Engineer: The site on adenosylcobinamide kinase mixes exposed hydrophobic side chains with charged ones, so a binder must cover greasy surface without stranding charges away from water. How does a 72-residue minibinder handle that?
The target sequence is MLILVSGGSASGKSEFAESLVTSSGLERRIYLATMQVWDDESVRRVERHRQMRSGKGFETVECPTGLADAPLPPGCTVLLEDLSNLCANEYFSPDGTDGTLDRVLSGIRRAADRAELLVVVTNELFSDGMDYDRVTLDYLSVLGELNRRTAALADQVYEVVCGIPVAWKGERV
The starting binder is MERLERILARLAKNHKYSWLQVDENFGERLVETYKKVFKQLKKIDPEKAEELLKYLERKANILEKLAAYDAQ

Predicted structure:
Amino acid sequence: MLILVSGGSASGKSEFAESLVTSSGLERRIYLATMQVWDDESVRRVERHRQMRSGKGFETVECPTGLADAPLPPGCTVLLEDLSNLCANEYFSPDGTDGTLDRVLSGIRRAADRAELLVVVTNELFSDGMDYDRVTLDYLSVLGELNRRTAALADQVYEVVCGIPVAWKGERV
Amino acid sequence: MERLERILARLAKNHKYSWLQVDENFGERLVETYKKVFKQLKKIDPEKAEELLKYLERKANILEKLAAYDAQ
């Protein structure tokens, strides 16, 4: 089962996505972390969150790129956070911008096939207050297409808006 | 409500660039869905209703930039 959870910064999307995993009662929980950290404050924040998630049964696996190669045992339960960072990491990697969409989608398809439940968190909004240059608009176009294609694969699609989960695809009973 | 409807019209116009376009009826469902959320939120927490308007306006701005870029 594949669930896509979208929202802006501080929307509550991470809390909602985590609750989908914890409320499922499914075990062998893997948190795929896509964020790269470069400063001591971010490292401490990431470590605190890792400890909290470990208390909820999550094993953290770093996956800044190469989702298709992630170590996912069959029948695991996966929370991927987040697709926007993964897309950016792949897009701006030395392997070049071409093929980013195909590489990430291949990883999503594989992860969804191996996992009993895959919850993917994505971000709909970048910081908006500046003129976007051509490089940024090209990237946002790729991210938009990735999100649309992931939504097409998903059984359920949610958008968390101001703490409220809105269902766009699939029934929430 | 006038501000919300202007924002929703902008979102519906450019809905094909939405990152959440999940079906061919998304443009129609988008307007109705966000109206319901806004009305409920305004009754419970007017500050969050304003946050919703700001969020939707930022989304509309981004979709318009993508649409203009695609038209080049």

Analyst: Its helices and a loop lie across target strands, loops and helices. All structures and binding effects here are model predictions, not experimental findings.

Engineer: What about W19Y with L66S? Binder loop residue Trp19 nestles among the target's Glu124, Leu125, Leu140, Gly144 and Asn147, while Leu66, in the third helix, meets Leu140.

Analyst: Predicted binding is reduced. Tyr19 hydrogen-bonds to Glu124, but neither it nor Ser66 keeps contact with Leu140. Lost hydrophobic coverage may be responsible, though the pairing obscures each share.

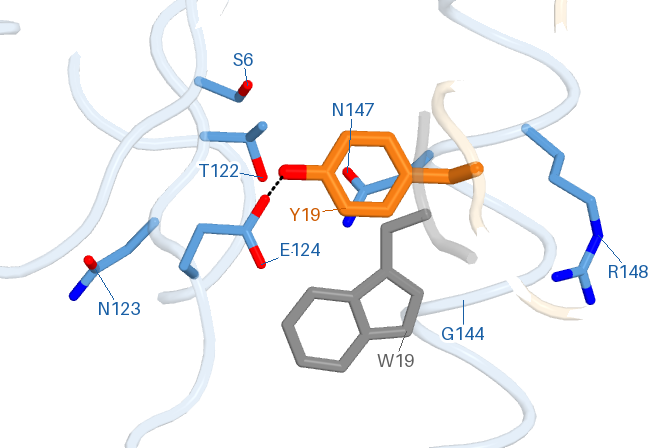
W19Y near target Glu124, Asn147 and Arg148, with the old side chain gray, the new one orange and target residues blue. Throughout, dashed lines are the polar contacts of just the one model drawn; the discussion ignores those that don't recur across predictions.

Engineer: And R29V with K59R? Arg29, in the second helix, hydrogen-bonds to the backbone of target Trp168; Lys59, in the third, forms salt bridges with target Glu124 and Glu159.

Analyst: The pair is predicted to weaken binding. Arg59 retains the bridges, whereas Val29 touches Trp168 without a hydrogen bond. That loss is a plausible, unisolated cause.

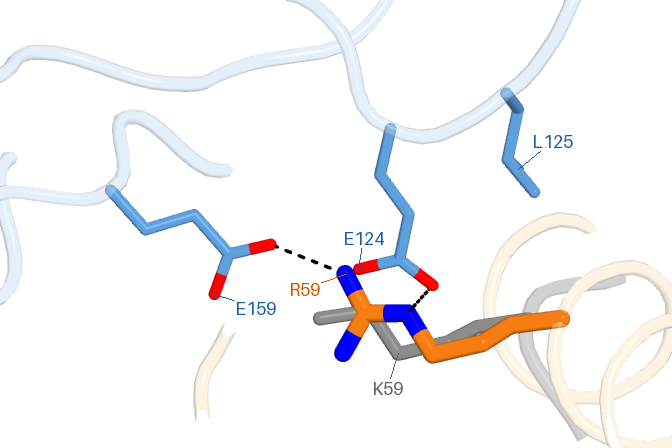
K59R beside target Glu124, Leu125 and Glu159.

Engineer: Second-helix Phe26 rests against target Trp168. What does F26Y do?

Analyst: Predicted binding is essentially unchanged. Tyrosine keeps the ring contact, and its hydroxyl apparently adds little.

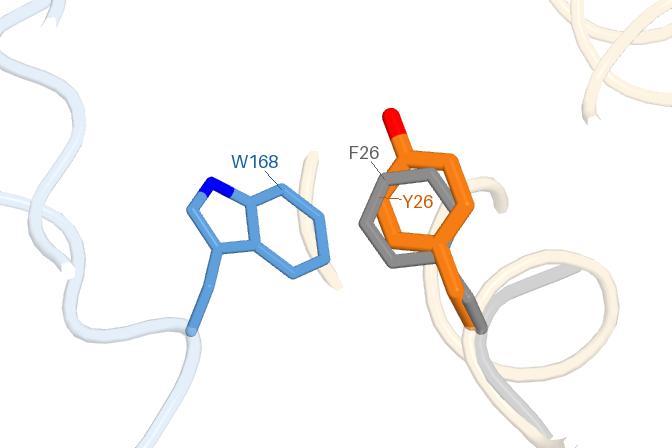
F26Y beside target Trp168.

Engineer: How about K16F with E51R? First-helix Lys16 only grazes target Arg148, as third-helix Glu51 does target Cys162.

Analyst: This candidate scores below the running best. Both new residues remain peripheral, so the contacts offer no explanation.

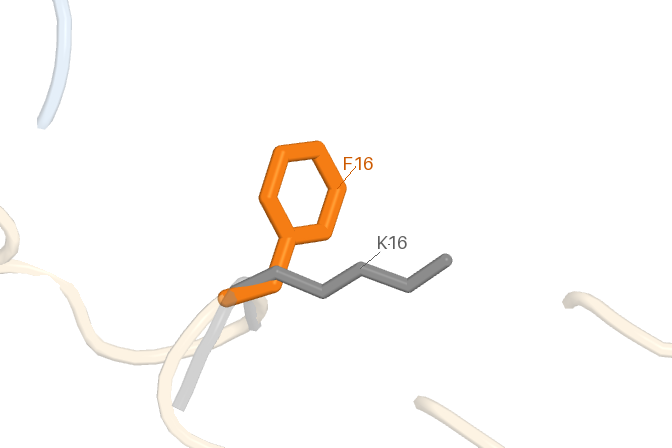
K16F, with no target residue near enough to draw.

Engineer: Loop residue Val22 touches the target's Val157, Trp168 and Lys169. What follows from V22R?

Analyst: Predicted binding stays about level. Arg22 leaves those contacts and sits near the target's similarly charged Arg148. A new hydrogen bond from binder Tyr55 to target Glu124 might compensate.

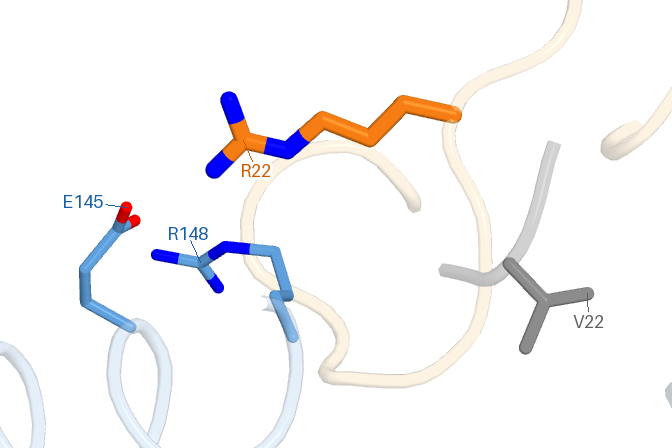
V22R near target Glu145 and Arg148, with the old binder overlaid on the new pose.

Engineer: Take F26S with Y34F. Phe26 and Tyr34, both in the second helix, contact target Trp168; Tyr34 also lies against target Glu159 and hydrogen-bonds to it.

Analyst: Together they are predicted to diminish binding. Ser26 has no lasting target contact. Phe34 touches Val161 and Trp168 but lacks the hydroxyl for Glu159. Either loss could matter.

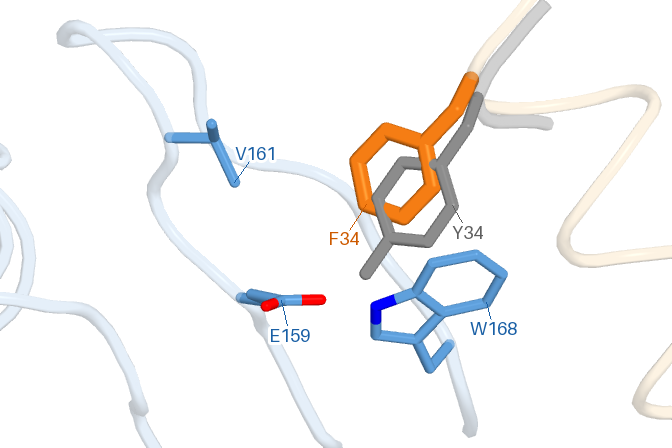
Y34F among target Glu159, Val161 and Trp168.

Engineer: What if Y34K alone replaces that tyrosine between Glu159 and Trp168?

Analyst: Predicted binding is sharply reduced. Lys34 forms a salt bridge with Glu159 but loses Trp168, and binder Tyr55 loses Glu159 and Val161. Charge pairing seemingly cannot substitute for a ring that both fills space and presents a hydroxyl.

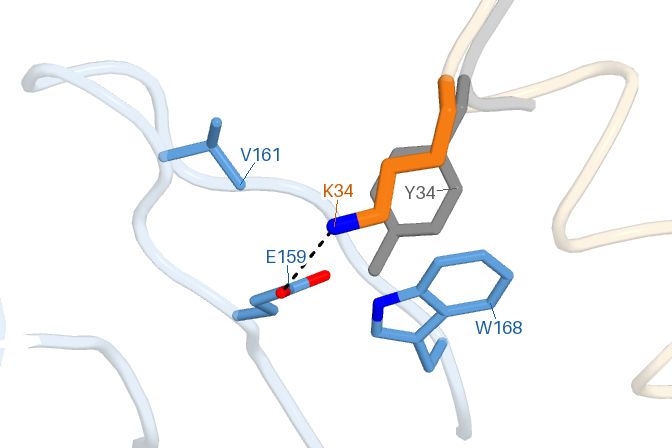
Y34K among target Glu159, Val161 and Trp168.

Engineer: And L66N, at the leucine meeting target Leu140?

Analyst: It is predicted to weaken binding. Asn66, like serine earlier, makes no sustained contact, suggesting that this patch prefers a hydrophobic partner.

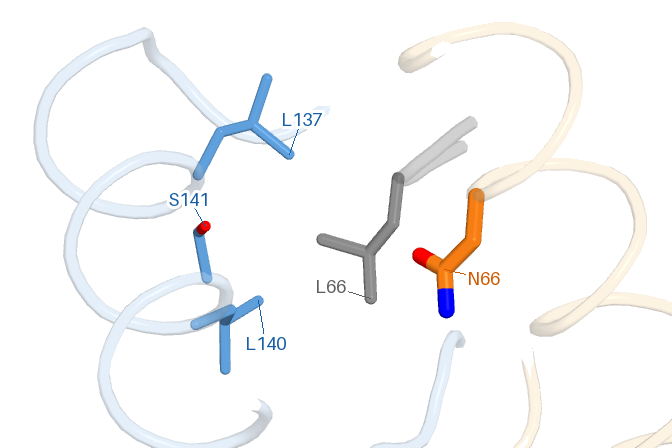
L66N near target Leu137, Leu140 and Ser141.

Engineer: Consider Y34I with K48F. Tyr34 engages target Glu159 and Trp168, while third-helix Lys48 just brushes target Cys162.

Analyst: The candidate scores far below the running best. Its placement is too uncertain to describe new contacts. Losing the tyrosine would fit earlier outcomes, but K48F may contribute.

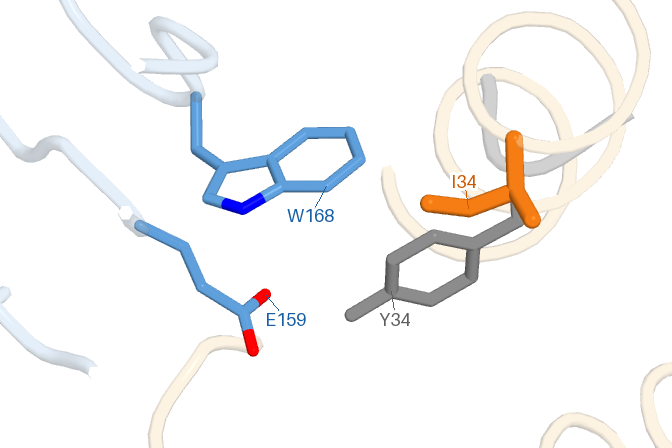
Y34I with target Glu159 and Trp168.

Engineer: Third-helix Ile62 leans on target Leu125. How does I62R fare?

Analyst: It is predicted to strengthen binding, and this candidate becomes the running best. Arg62 forms a salt bridge with Glu124, hydrogen-bonds to the Leu125 backbone, and lies against Phe126 and Tyr132. Arginine probably suits this mixed surface because its long chain can cover rings while its charged tip finds oxygens.

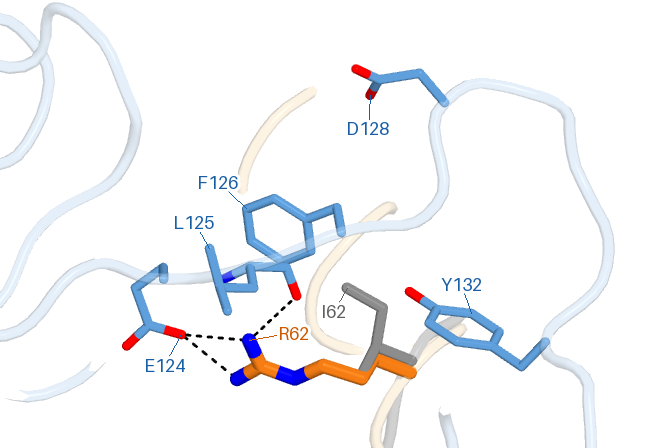
I62R among target Glu124, Leu125, Phe126 and Tyr132.

Engineer: From there, what about R58G with R62Y? Third-helix Arg58 now touches target Phe126 and forms a salt bridge with Asp128, while Arg62 holds Glu124 and the Leu125 backbone.

Analyst: Predicted binding is greatly reduced. Gly58 scarcely reaches Phe126; Tyr62 contacts Phe126 and Leu140. Both positions lose their salt bridges, and glycine may also loosen the helix.

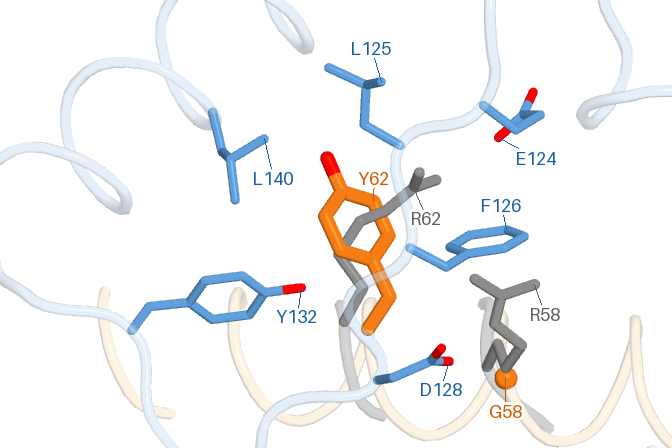
R62Y and R58G near target Glu124, Phe126 and Asp128.

Engineer: Suppose R62Y removes that Glu124 bridge alongside W19P instead? Trp19 currently contacts the target's Glu124, Leu140, Leu143, Gly144 and Asn147, with a backbone hydrogen bond to Arg148.

Analyst: This scores below the running best. Tyr62 hydrogen-bonds to the Glu124 backbone but supplies no charge. Pro19 keeps only Glu124 and Asn147, and binder Ser18 loses its backbone bond to Arg148. Either replacement could be responsible.

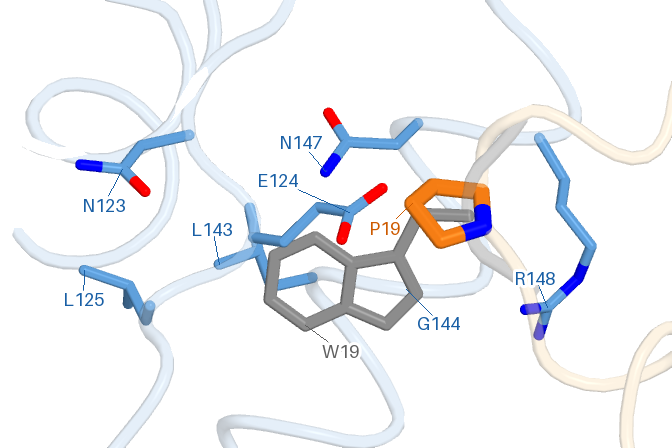
W19P near target Glu124, Asn147 and Arg148.

Engineer: What does R29K do to Arg29's bond with the target's Trp168 backbone?

Analyst: Predicted binding holds steady, and the running best keeps arginine. Lys29 preserves the bond and lies against Trp168, so either long, positive donor appears adequate.

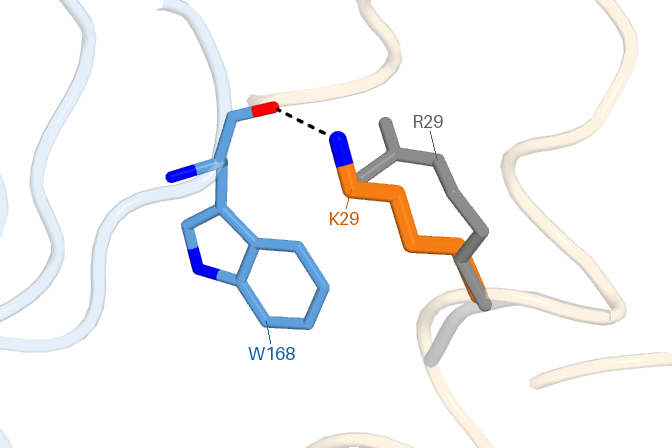
R29K beside target Trp168.

Engineer: And F26M with K65A? Phe26 contacts target Trp168; third-helix Lys65 contacts target Tyr132.

Analyst: The pair is predicted to boost binding, and both replacements join I62R in the running best. Met26 and Ala65 keep the same partners, while binder Trp19 gains Leu4, Ser6 and a Glu124 hydrogen bond but leaves Leu140 and Leu143. Flexible methionine may fit better, or alanine may steady its helix; neither is tested alone.

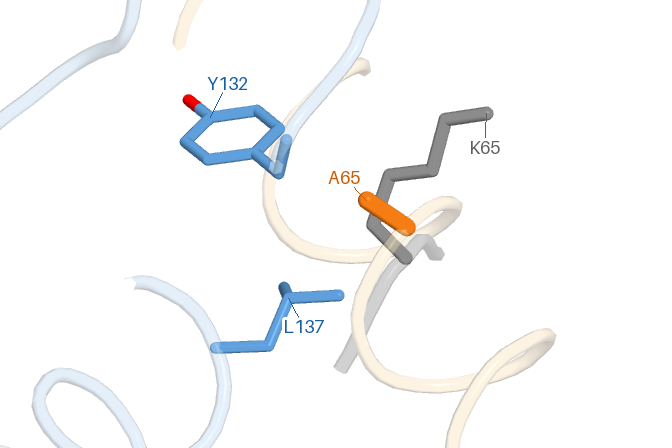
K65A near target Tyr132 and Leu137.

Engineer: What about R29E, where Arg29 lies against target Trp168 and bonds to its backbone?

Analyst: It is predicted to diminish binding severely. Glu29 hardly reaches Trp168, and the hydrogen bond disappears. A carboxylate cannot donate to a backbone carbonyl, which fits lysine being tolerated and the valine candidate slipping.

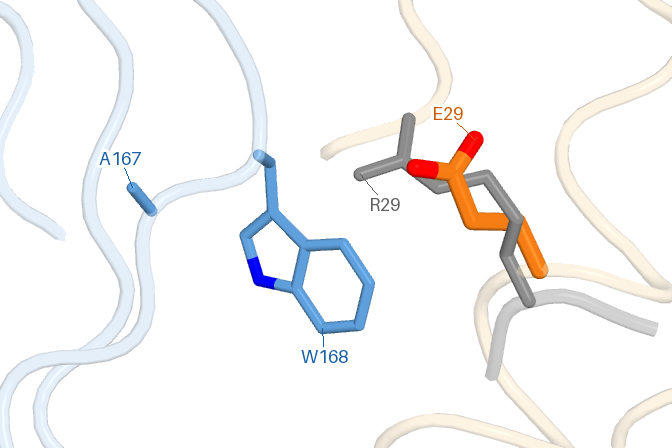
R29E near target Ala167 and Trp168.

Engineer: Which design comes out best overall?

Analyst: The one carrying F26M, I62R and K65A, which scores far above the start and has a confidently predicted interface.
Its sequence is MERLERILARLAKNHKYSWLQVDENMGERLVETYKKVFKQLKKIDPEKAEELLKYLERKANRLEALAAYDAQ

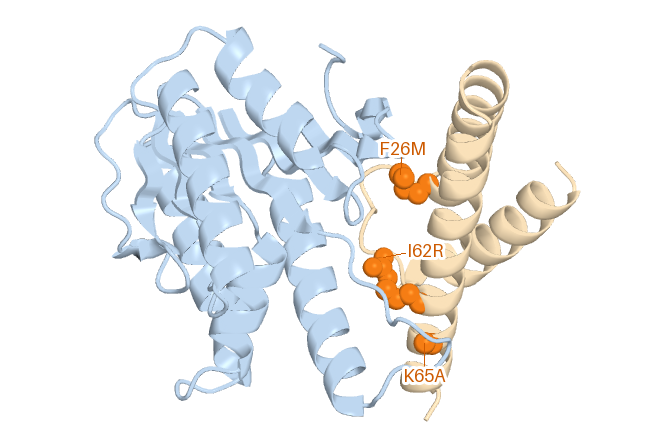
The final complex, with the target pale blue, the binder pale orange and side chains differing from the start as orange spheres.

Engineer: So what does this target want from a binder?

Analyst: The predictions favor tyrosine at binder position 34, against target Trp168 and bonded to Glu159; arginine or lysine at 29, for the Trp168 backbone; and arginine at 62, spanning Glu124 and nearby aromatic rings. Position 66 appears to need a hydrophobic side chain. Paired replacements suggest, less firmly, keeping Trp19 and Arg58, with methionine or an aromatic at 26 and room for alanine at 65. Binder Tyr55, Lys59 and Tyr69 also engage acidic target residues, though their importance is not isolated. The predictions argue against an acid at 29, small polar residues at 66, and trading Tyr34 for a simple positive charge.